# Fitting a helical minibinder to an ArsR/SmtB transcription factor

A helical protein surface poses a problem of mixed chemistry. Its oily side chains favor burial against a partner of matching shape, while the charged groups among them need either water or a polar companion. Our target, an ArsR/SmtB family transcription factor from Georgenia faecalis, presents this problem to a minibinder of 87 residues.

Target sequence: MSGERDNSDDDVFKALASGTRRRMLDVIKARPCTTGELCAQFAELDRTTVLQHLRVLERAELVTGRKVGRERHLALAPLPIKRIYDRWLGDYTRAAVGLLADLDSGAR

Starting binder sequence: MSRRERRRRRLLRRLRRAVRRARRNGFSEEAKSEVFDAMLAALGTGLVTPEEVFALMTPDEQVIMLAYAERVFESYSDEYFEREESQ

In silico complex, binder last:
Amino acid sequence: MSGERDNSDDDVFKALASGTRRRMLDVIKARPCTTGELCAQFAELDRTTVLQHLRVLERAELVTGRKVGRERHLALAPLPIKRIYDRWLGDYTRAAVGLLADLDSGAR
Amino acid sequence: MSRRERRRRRLLRRLRRAVRRARRNGFSEEAKSEVFDAMLAALGTGLVTPEEVFALMTPDEQVIMLAYAERVFESYSDEYFEREESQ
């Protein structure tokens, strides 16, 4: 049994591996929106495609939905991203920001 | 060669191609997005480690893509951005 891998981390990587899904996260972060408003914002895609992307984001727990009346309101849930950041990329990303600051200064 | 190893090789080939395109395009924002997509697709399978992903890049390219990744991750984490607000 190879149970050391965390499947929820795999879901987050998969969810973020699409420019379209990252744009959807940008829209949801910028302002609260409903599922219908999200579909309208991505009119170049059919509704079924937008909903399929949304399900990927929800499976990764990056987006949560709350029913208010007859509408479903979407919100960004950043904790899984922070977990991935902290565990896998945090040290490398922090080091890269420092290196870019050094390169920009011309001190090398 | 196993099914797992074939998938792993395809993921690495996709990433290598994206990096080569980015080199030709001066690592434009669009090219960085394509490299990032390929990086995450590979990492999301569990078949490729972060070290293997970055080994396909020069040190300068690693810095570029790590900075891009931090921008993406920080854009979705209110906690990190709240630190920067002055009170």

All structures and binding effects here are computed by a model, and none is measured. Each variant is built on and compared with the reference, meaning the best design so far. The first reference is the starting binder, which the model cannot place on the target with confidence.

## Aspartate 37 to methionine, alanine 67 to phenylalanine, tyrosine 68 to glutamine

Binder Asp37 lies in helix 2, and Ala67 and Tyr68 in helix 4, none with known target partners. In this variant, predicted recognition of the target is poorer than in the reference. Its placement is also uncertain, so no contact explains the decline.

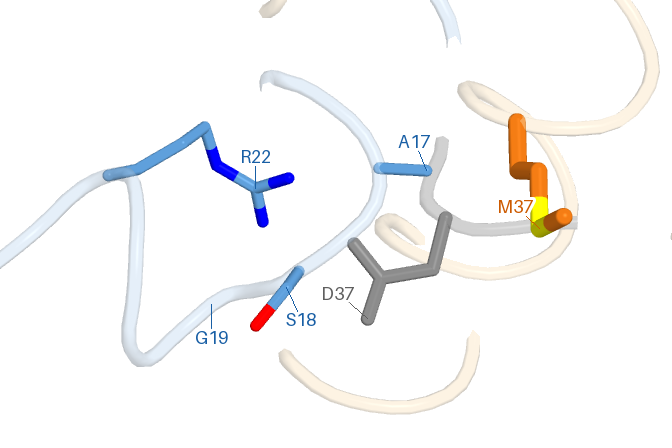
Aspartate 37 to methionine near target Ala17, Ser18 and Arg22, with the old side chain in gray, the new one in orange and target residues in blue. Dashes in these pictures mark polar contacts in a single prediction; a bond that most other predictions lack is treated as absent in the text.

## Leucine 66 to arginine

This replacement puts a positive charge in binder helix 4, where Leu66 has no assignable contacts. By the model's reckoning, the variant binds about as well as the reference. It still lacks a reliable pose and is set aside.

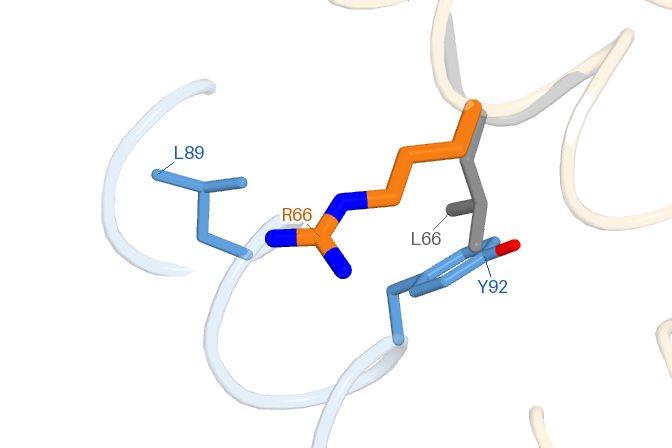
Leucine 66 to arginine near target Leu89 and Tyr92, with the old binder laid onto the new pose.

## Tyrosine 80 to valine

Binder Tyr80, late in helix 4 and without established partners, gives up its ring for a small branched side chain. The replacement appears inconsequential for predicted binding. With the pose unresolved, this says little about what the position prefers, and tyrosine stays.

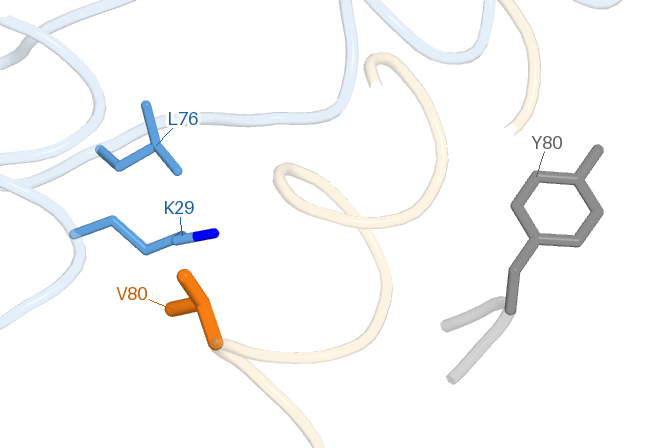
Tyrosine 80 to valine near target Lys29 and Leu76, with the old binder laid onto the new pose.

## Leucine 66 to isoleucine, tyrosine 76 to glutamate

In binder helix 4, Leu66 becomes its isomer and Tyr76 becomes an acid. Neither has dependable contacts to begin with. On a quick computational pass, the pair seems to hurt binding. No trustworthy pose emerges to show why, and the starting binder remains the reference.

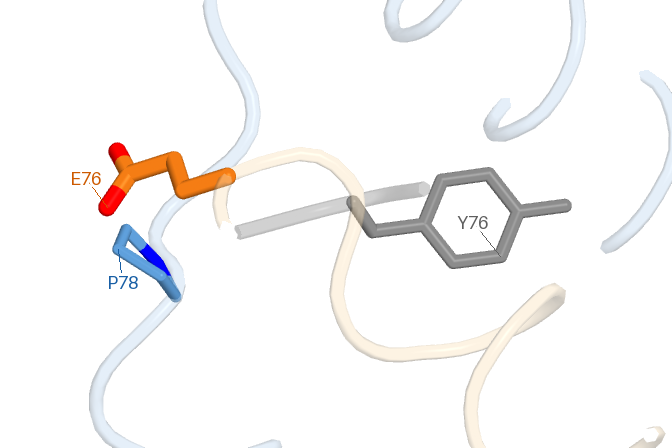
Tyrosine 76 to glutamate near target Pro78, with the old binder laid onto the new pose.

## Leucine 40 to phenylalanine

Binder Leu40, in helix 2 and so far without defined partners, becomes aromatic. The model's verdict is a gain, and this variant becomes the reference.

There is now a confident pose, with Phe40 resting against target Phe13, Leu16, Ala17 and Trp88. A broad, rigid ring probably covers this nonpolar patch well enough to settle the binder in one orientation.

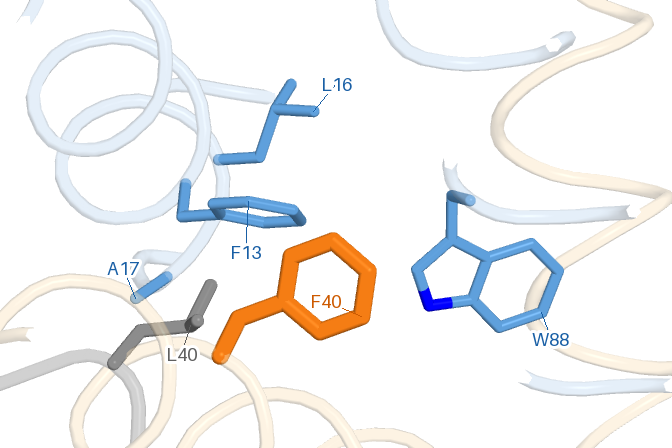
Leucine 40 to phenylalanine with target Phe13, Leu16, Ala17 and Trp88.

## Phenylalanine 40 to glutamate, leucine 66 to valine, phenylalanine 73 to leucine

All three binder residues make hydrophobic contacts. Phe40 covers the patch around target Phe13, Leu66 meets target Trp88 and Tyr92, and Phe73 in helix 4 touches target Leu16, Ile81, Ile84, Tyr85 and Trp88.

The model suggests that the replacements leave affinity far lower than before. The pose becomes uncertain again. Burying a carboxylate at position 40 is a plausible cause, though this variant cannot separate the three effects.

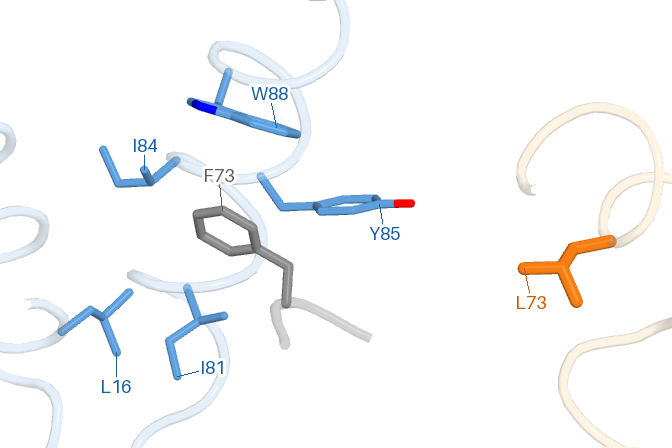
Phenylalanine 73 to leucine near target Leu16, Ile81, Ile84, Tyr85 and Trp88, with the variant laid onto the earlier design's pose.

## Phenylalanine 73 to leucine

Here binder Phe73 alone is replaced, removing the ring that reaches from target Leu16 to the helix bearing Ile81 and Tyr85. Predicted recognition improves over the reference, and Leu73 is carried forward.

Leucine keeps target Ile81, Tyr85 and Trp88 but lets go of Leu16 and Ile84. A smaller side chain may let the helices seat more comfortably. The previous variant's loss therefore probably comes from position 40, position 66 or both.

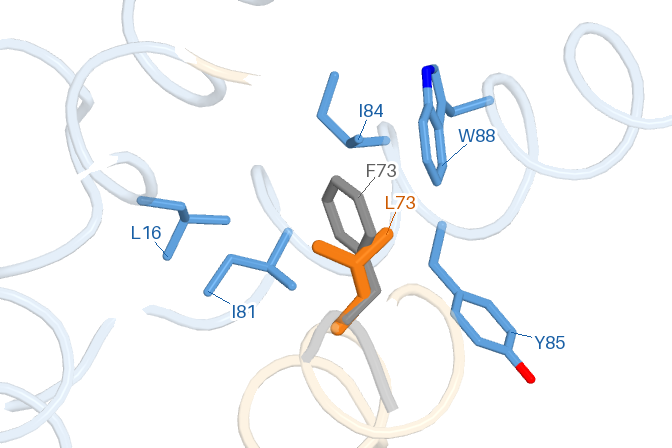
Phenylalanine 73 to leucine with target Leu16, Ile81, Ile84, Tyr85 and Trp88.

## Phenylalanine 40 to leucine, leucine 43 to phenylalanine

These replacements move the ring one turn along binder helix 2. Phe40 and Leu43 both touch target Phe13 and Trp88, and Phe40 also reaches Leu16 and Ala17. By the model's reckoning, the variant is a much weaker binder than the reference. It has no reliable placement, which suggests that where the ring sits matters more than overall composition.

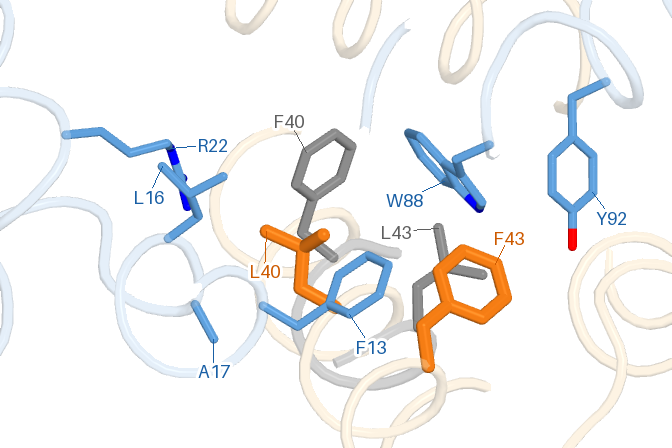
Phenylalanine 40 to leucine and leucine 43 to phenylalanine near target Phe13, Leu16, Ala17 and Trp88.

## Leucine 73 to tryptophan

Binder Leu73, nestled against target Ile81, Tyr85 and Trp88, gives way to the largest side chain. This appears highly detrimental to predicted binding, and the model can no longer place the binder confidently. Leucine outranks phenylalanine here and tryptophan fares badly, so space is probably limited.

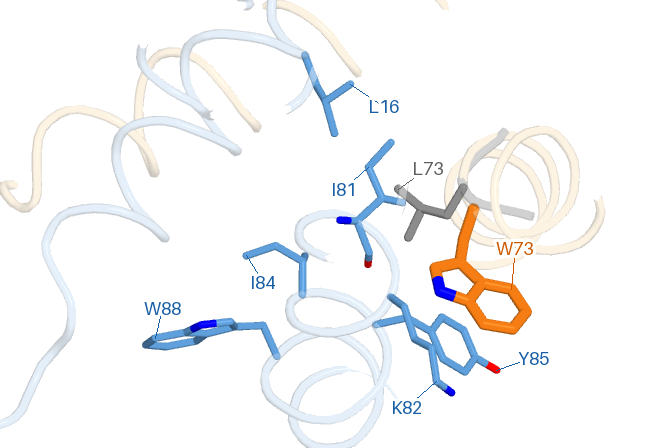
Leucine 73 to tryptophan near target Ile81, Ile84, Tyr85 and Trp88.

## Aspartate 37 to asparagine

Binder Asp37 lies against target Ala17 and forms a salt bridge with target Arg22. On a quick computational pass, swapping its acid for an amide seems neutral for binding, so the reference stands.

Asn37 keeps Ala17 and hydrogen-bonds to Arg22, suggesting that a neutral polar partner is enough. Elsewhere, binder Phe54 picks up target Ala96, while binder Leu43 loses target Trp88.

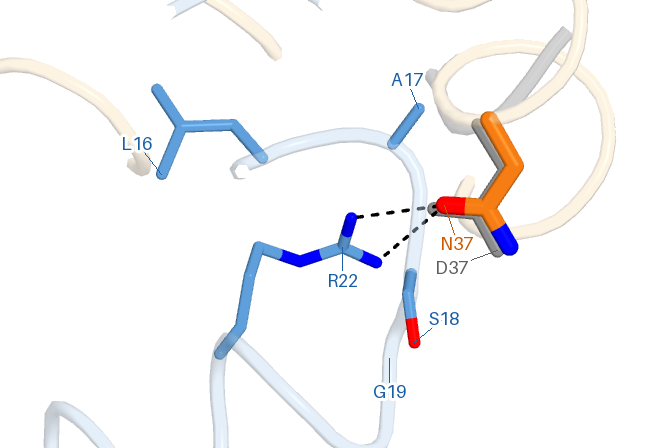
Aspartate 37 to asparagine with target Ala17, Ser18 and Arg22.

## Phenylalanine 40 to tyrosine

This adds a single hydroxyl to binder Phe40, the ring lying on target Phe13, Leu16, Ala17 and Trp88. The computed verdict is a large loss, with no dependable pose. The hydroxyl may crowd the patch, or be shut away from water without a hydrogen-bonding partner.

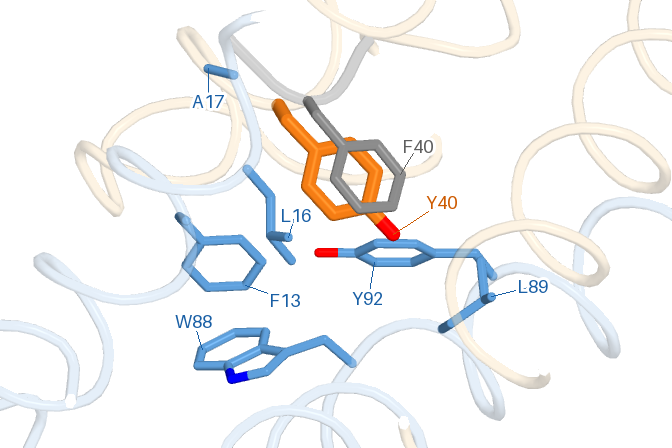
Phenylalanine 40 to tyrosine near target Phe13, Leu16, Ala17 and Trp88.

## Aspartate 37 to methionine, glutamate 51 to phenylalanine

Two binder acids become hydrophobic: Asp37, which contacts target Ala17 and Arg22, and Glu51 in helix 3, which has no lasting target contact. The model suggests that affinity ends up far lower than before.

Met37 touches target Ala17 and Ser18 but offers Arg22 no polar partner, and Phe51 finds no steady contact. Binder Tyr68 and Val72 now meet target Arg22, while binder Met39 and Ala69 leave target Trp88 and Pro50 reaches it. The lost salt bridge may contribute to this shift, but either replacement could be responsible.

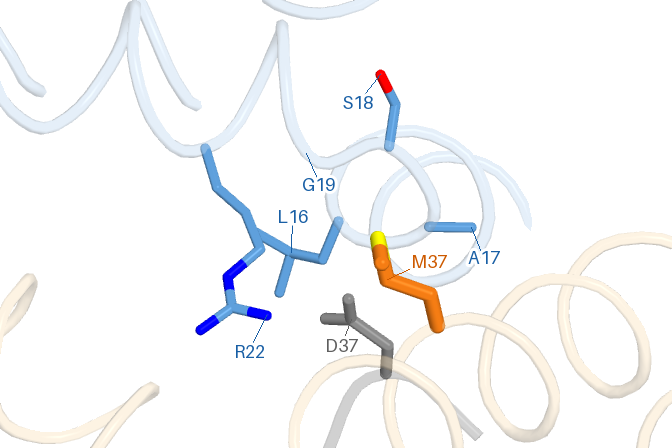
Aspartate 37 to methionine with target Ala17, Ser18 and Arg22.

## Aspartate 37 to asparagine, phenylalanine 40 to tryptophan, threonine 45 to serine

Along binder helix 2, Asp37 pairs with target Arg22, Phe40 covers the Phe13 patch, and Thr45 grazes target Asp10. In this variant, predicted recognition is far poorer than in the reference.

Asn37 hydrogen-bonds to Arg22, and Ser45 has no stable partner. Trp40 keeps target Phe13, Leu16 and Ala17 but trades Trp88 for Ile84 and Tyr92, and binder Met39 and Ala69 also lose target Trp88. Since Asn37 alone is neutral, the bulky indole is the leading suspect, although Ser45 cannot be excluded.

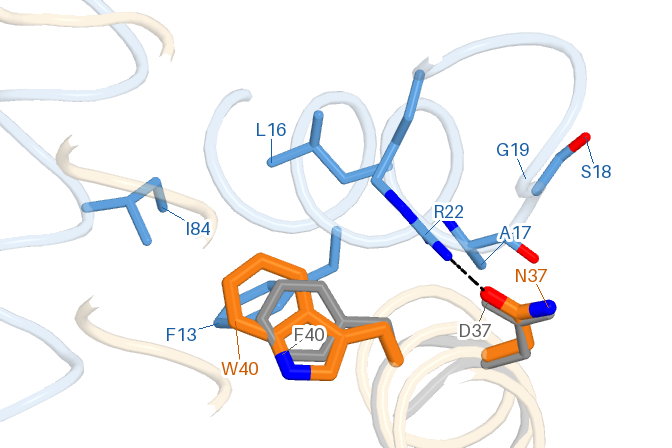
Phenylalanine 40 to tryptophan and aspartate 37 to asparagine with target Phe13, Leu16, Ala17, Arg22 and Ile84.

## Glutamine 62 to leucine

Binder Gln62, early in helix 4, only brushes target Ala96. By the model's reckoning, the leucine variant is a weaker binder than the reference. Leu62 does settle against target Ala96 and Leu100, so the contacts do not explain the result. Extra hydrophobic contact is no guarantee of a better prediction.

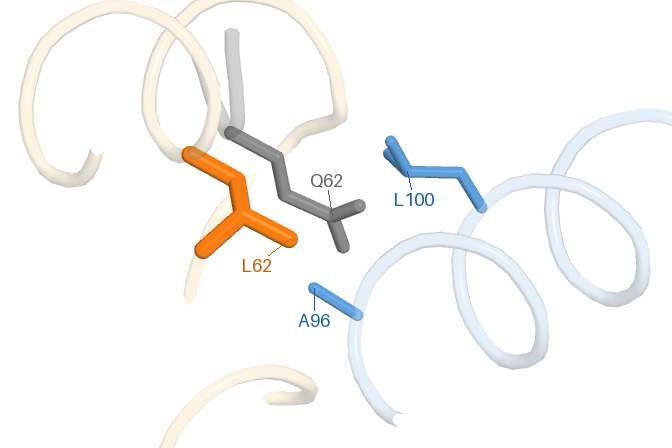
Glutamine 62 to leucine with target Ala96 and Leu100.

## Aspartate 37 to arginine, leucine 73 to phenylalanine

The charge of binder Asp37, partner of target Arg22, is reversed, and binder Leu73 regains its ring beside target Ile81, Tyr85 and Trp88. The combination appears strongly detrimental to predicted binding, and leaves the pose unresolved.

An earlier reference holds a confident pose with Phe73 and differs from this variant only at position 37. That implicates Arg37, probably through repulsion from target Arg22.

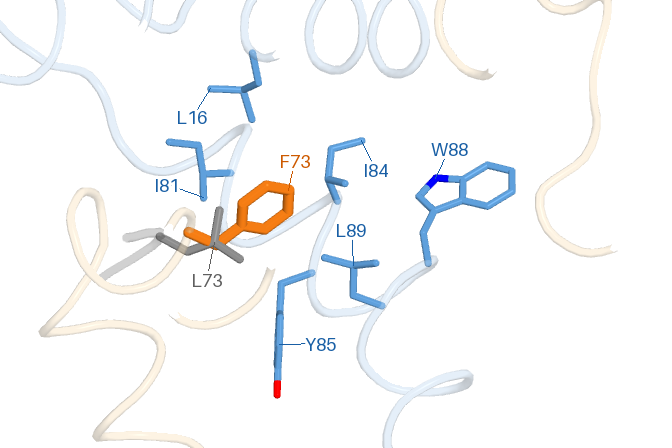
Leucine 73 to phenylalanine near target Leu16, Ile81, Ile84, Tyr85 and Trp88.

## Serine 33 to asparagine, aspartate 37 to asparagine, valine 63 to alanine

Binder Ser33 and Asp37, a turn apart in helix 2, engage target Arg22 through a hydrogen bond and a salt bridge. Binder Val63 in helix 4 has no persistent target contact. On a quick computational pass, the trio seems to help binding, and all three enter the reference.

Both asparagines hydrogen-bond to Arg22, whose guanidinium group can donate to several acceptors. Ala63 makes no steady contact, and binder Leu43 loses target Trp88. Because Asn37 alone is neutral, the gain presumably needs Asn33, Ala63 or the combination.

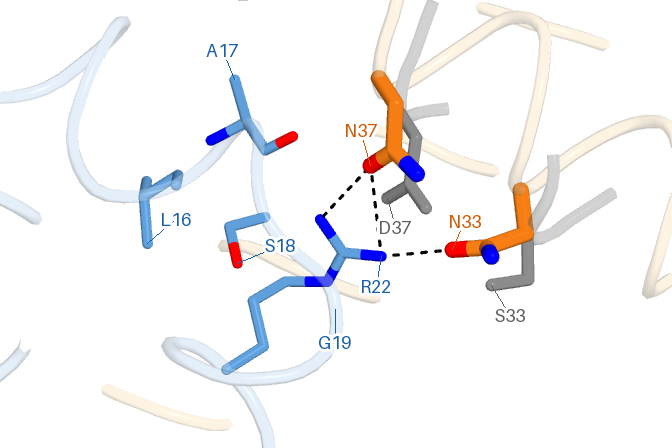
Aspartate 37 to asparagine and serine 33 to asparagine with target Ala17, Ser18 and Arg22.

## Phenylalanine 54 to leucine, tyrosine 76 to isoleucine

Binder Phe54 in helix 3 leans on target Tyr92. Binder Tyr76 lies against target Leu25, Asp26 and Ile81, and hydrogen-bonds to Asp26 and the backbone of Arg22. The model's verdict on replacing both is a gain, making this the new reference.

Leu54 retains Tyr92. Ile76 gives up the hydrogen bonds and fits against target Arg22, Leu25 and Ile81, while binder Ser77 also reaches that isoleucine. Snugger packing may outweigh the lost polar bonds, but neither replacement can be credited alone.

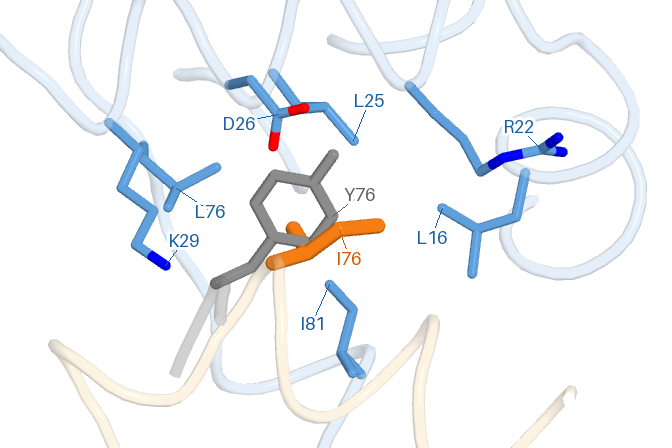
Tyrosine 76 to isoleucine with target Arg22, Leu25, Asp26 and Ile81.

## Phenylalanine 40 to leucine

Binder Phe40, now touching target Phe13, Leu16 and Ala17, returns to its starting identity. The model suggests that this leaves affinity far lower than before, so phenylalanine stays. Leu40 touches the same three residues, and the contacts alone cannot account for the drop. The flat ring probably covers them more fully.

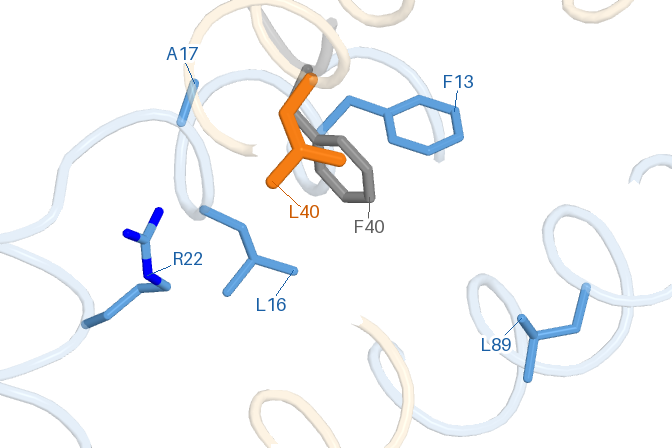
Phenylalanine 40 to leucine with target Phe13, Leu16 and Ala17.

## Alanine 63 to tyrosine, leucine 66 to tyrosine, serine 75 to aspartate

In binder helix 4, Ala63 skims target Leu100, Leu66 rests on target Tyr92 and Ala96, and the backbone of Ser75 hydrogen-bonds to target Lys29. Predicted recognition in this variant is poorer than in the reference, which is retained.

Tyr63 finds no steady partner, and Asp75 keeps the backbone bond without adding a salt bridge. Tyr66 holds target Tyr92 but exchanges Ala96 for Leu89 and Thr93. The larger rings may fit less well, though their effects are not isolated.

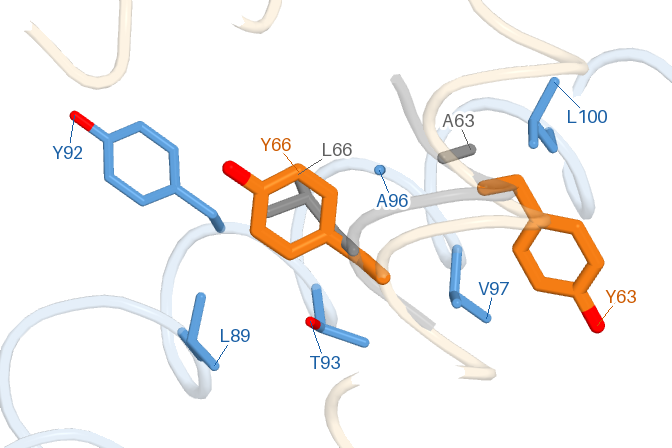
Leucine 66 to tyrosine and alanine 63 to tyrosine near target Leu89, Tyr92, Thr93, Ala96 and Leu100.

## The resulting design

The best design overall carries Asn33, Asn37, Phe40, Leu54, Ala63, Leu73 and Ile76. It is predicted to bind far better than the starting binder, with a confidently modelled interface.

Final binder sequence: MSRRERRRRRLLRRLRRAVRRARRNGFSEEAKNEVFNAMFAALGTGLVTPEEVLALMTPDEQAIMLAYAERVLESISDEYFEREESQ

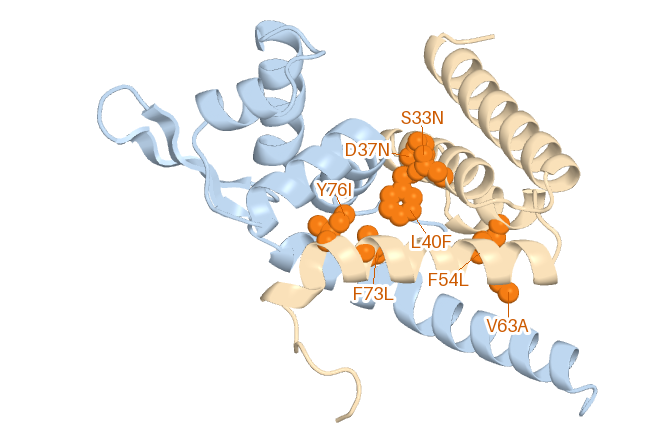
The final complex, with the target in pale blue, the binder in pale orange and side chains that differ from the start as orange spheres.

## What this target wants from a binder

Above all, the predictions favor phenylalanine at binder position 40, against target Phe13, Leu16 and Ala17. Leucine and tyrosine fall well short, as do the variants containing glutamate or tryptophan there.

Around that anchor, they favor medium-sized aliphatic side chains. Binder Leu73 suits target Ile81 and Tyr85 better than phenylalanine or tryptophan does. With less direct evidence, the preferred design also places Ile76 against target Leu25 and Ile81, and Leu54 and Leu66 against target Tyr92.

Beside target Arg22, the model favors hydrogen-bond acceptors at binder positions 33 and 37, with aspartate and asparagine about equal at 37. Binder Asp78 adds a salt bridge to target Lys29, though no variant tests it.

The predictions argue against positive charge at position 37, a polar group at 40, extra bulk at 73, and leucine at 62 despite its added contacts.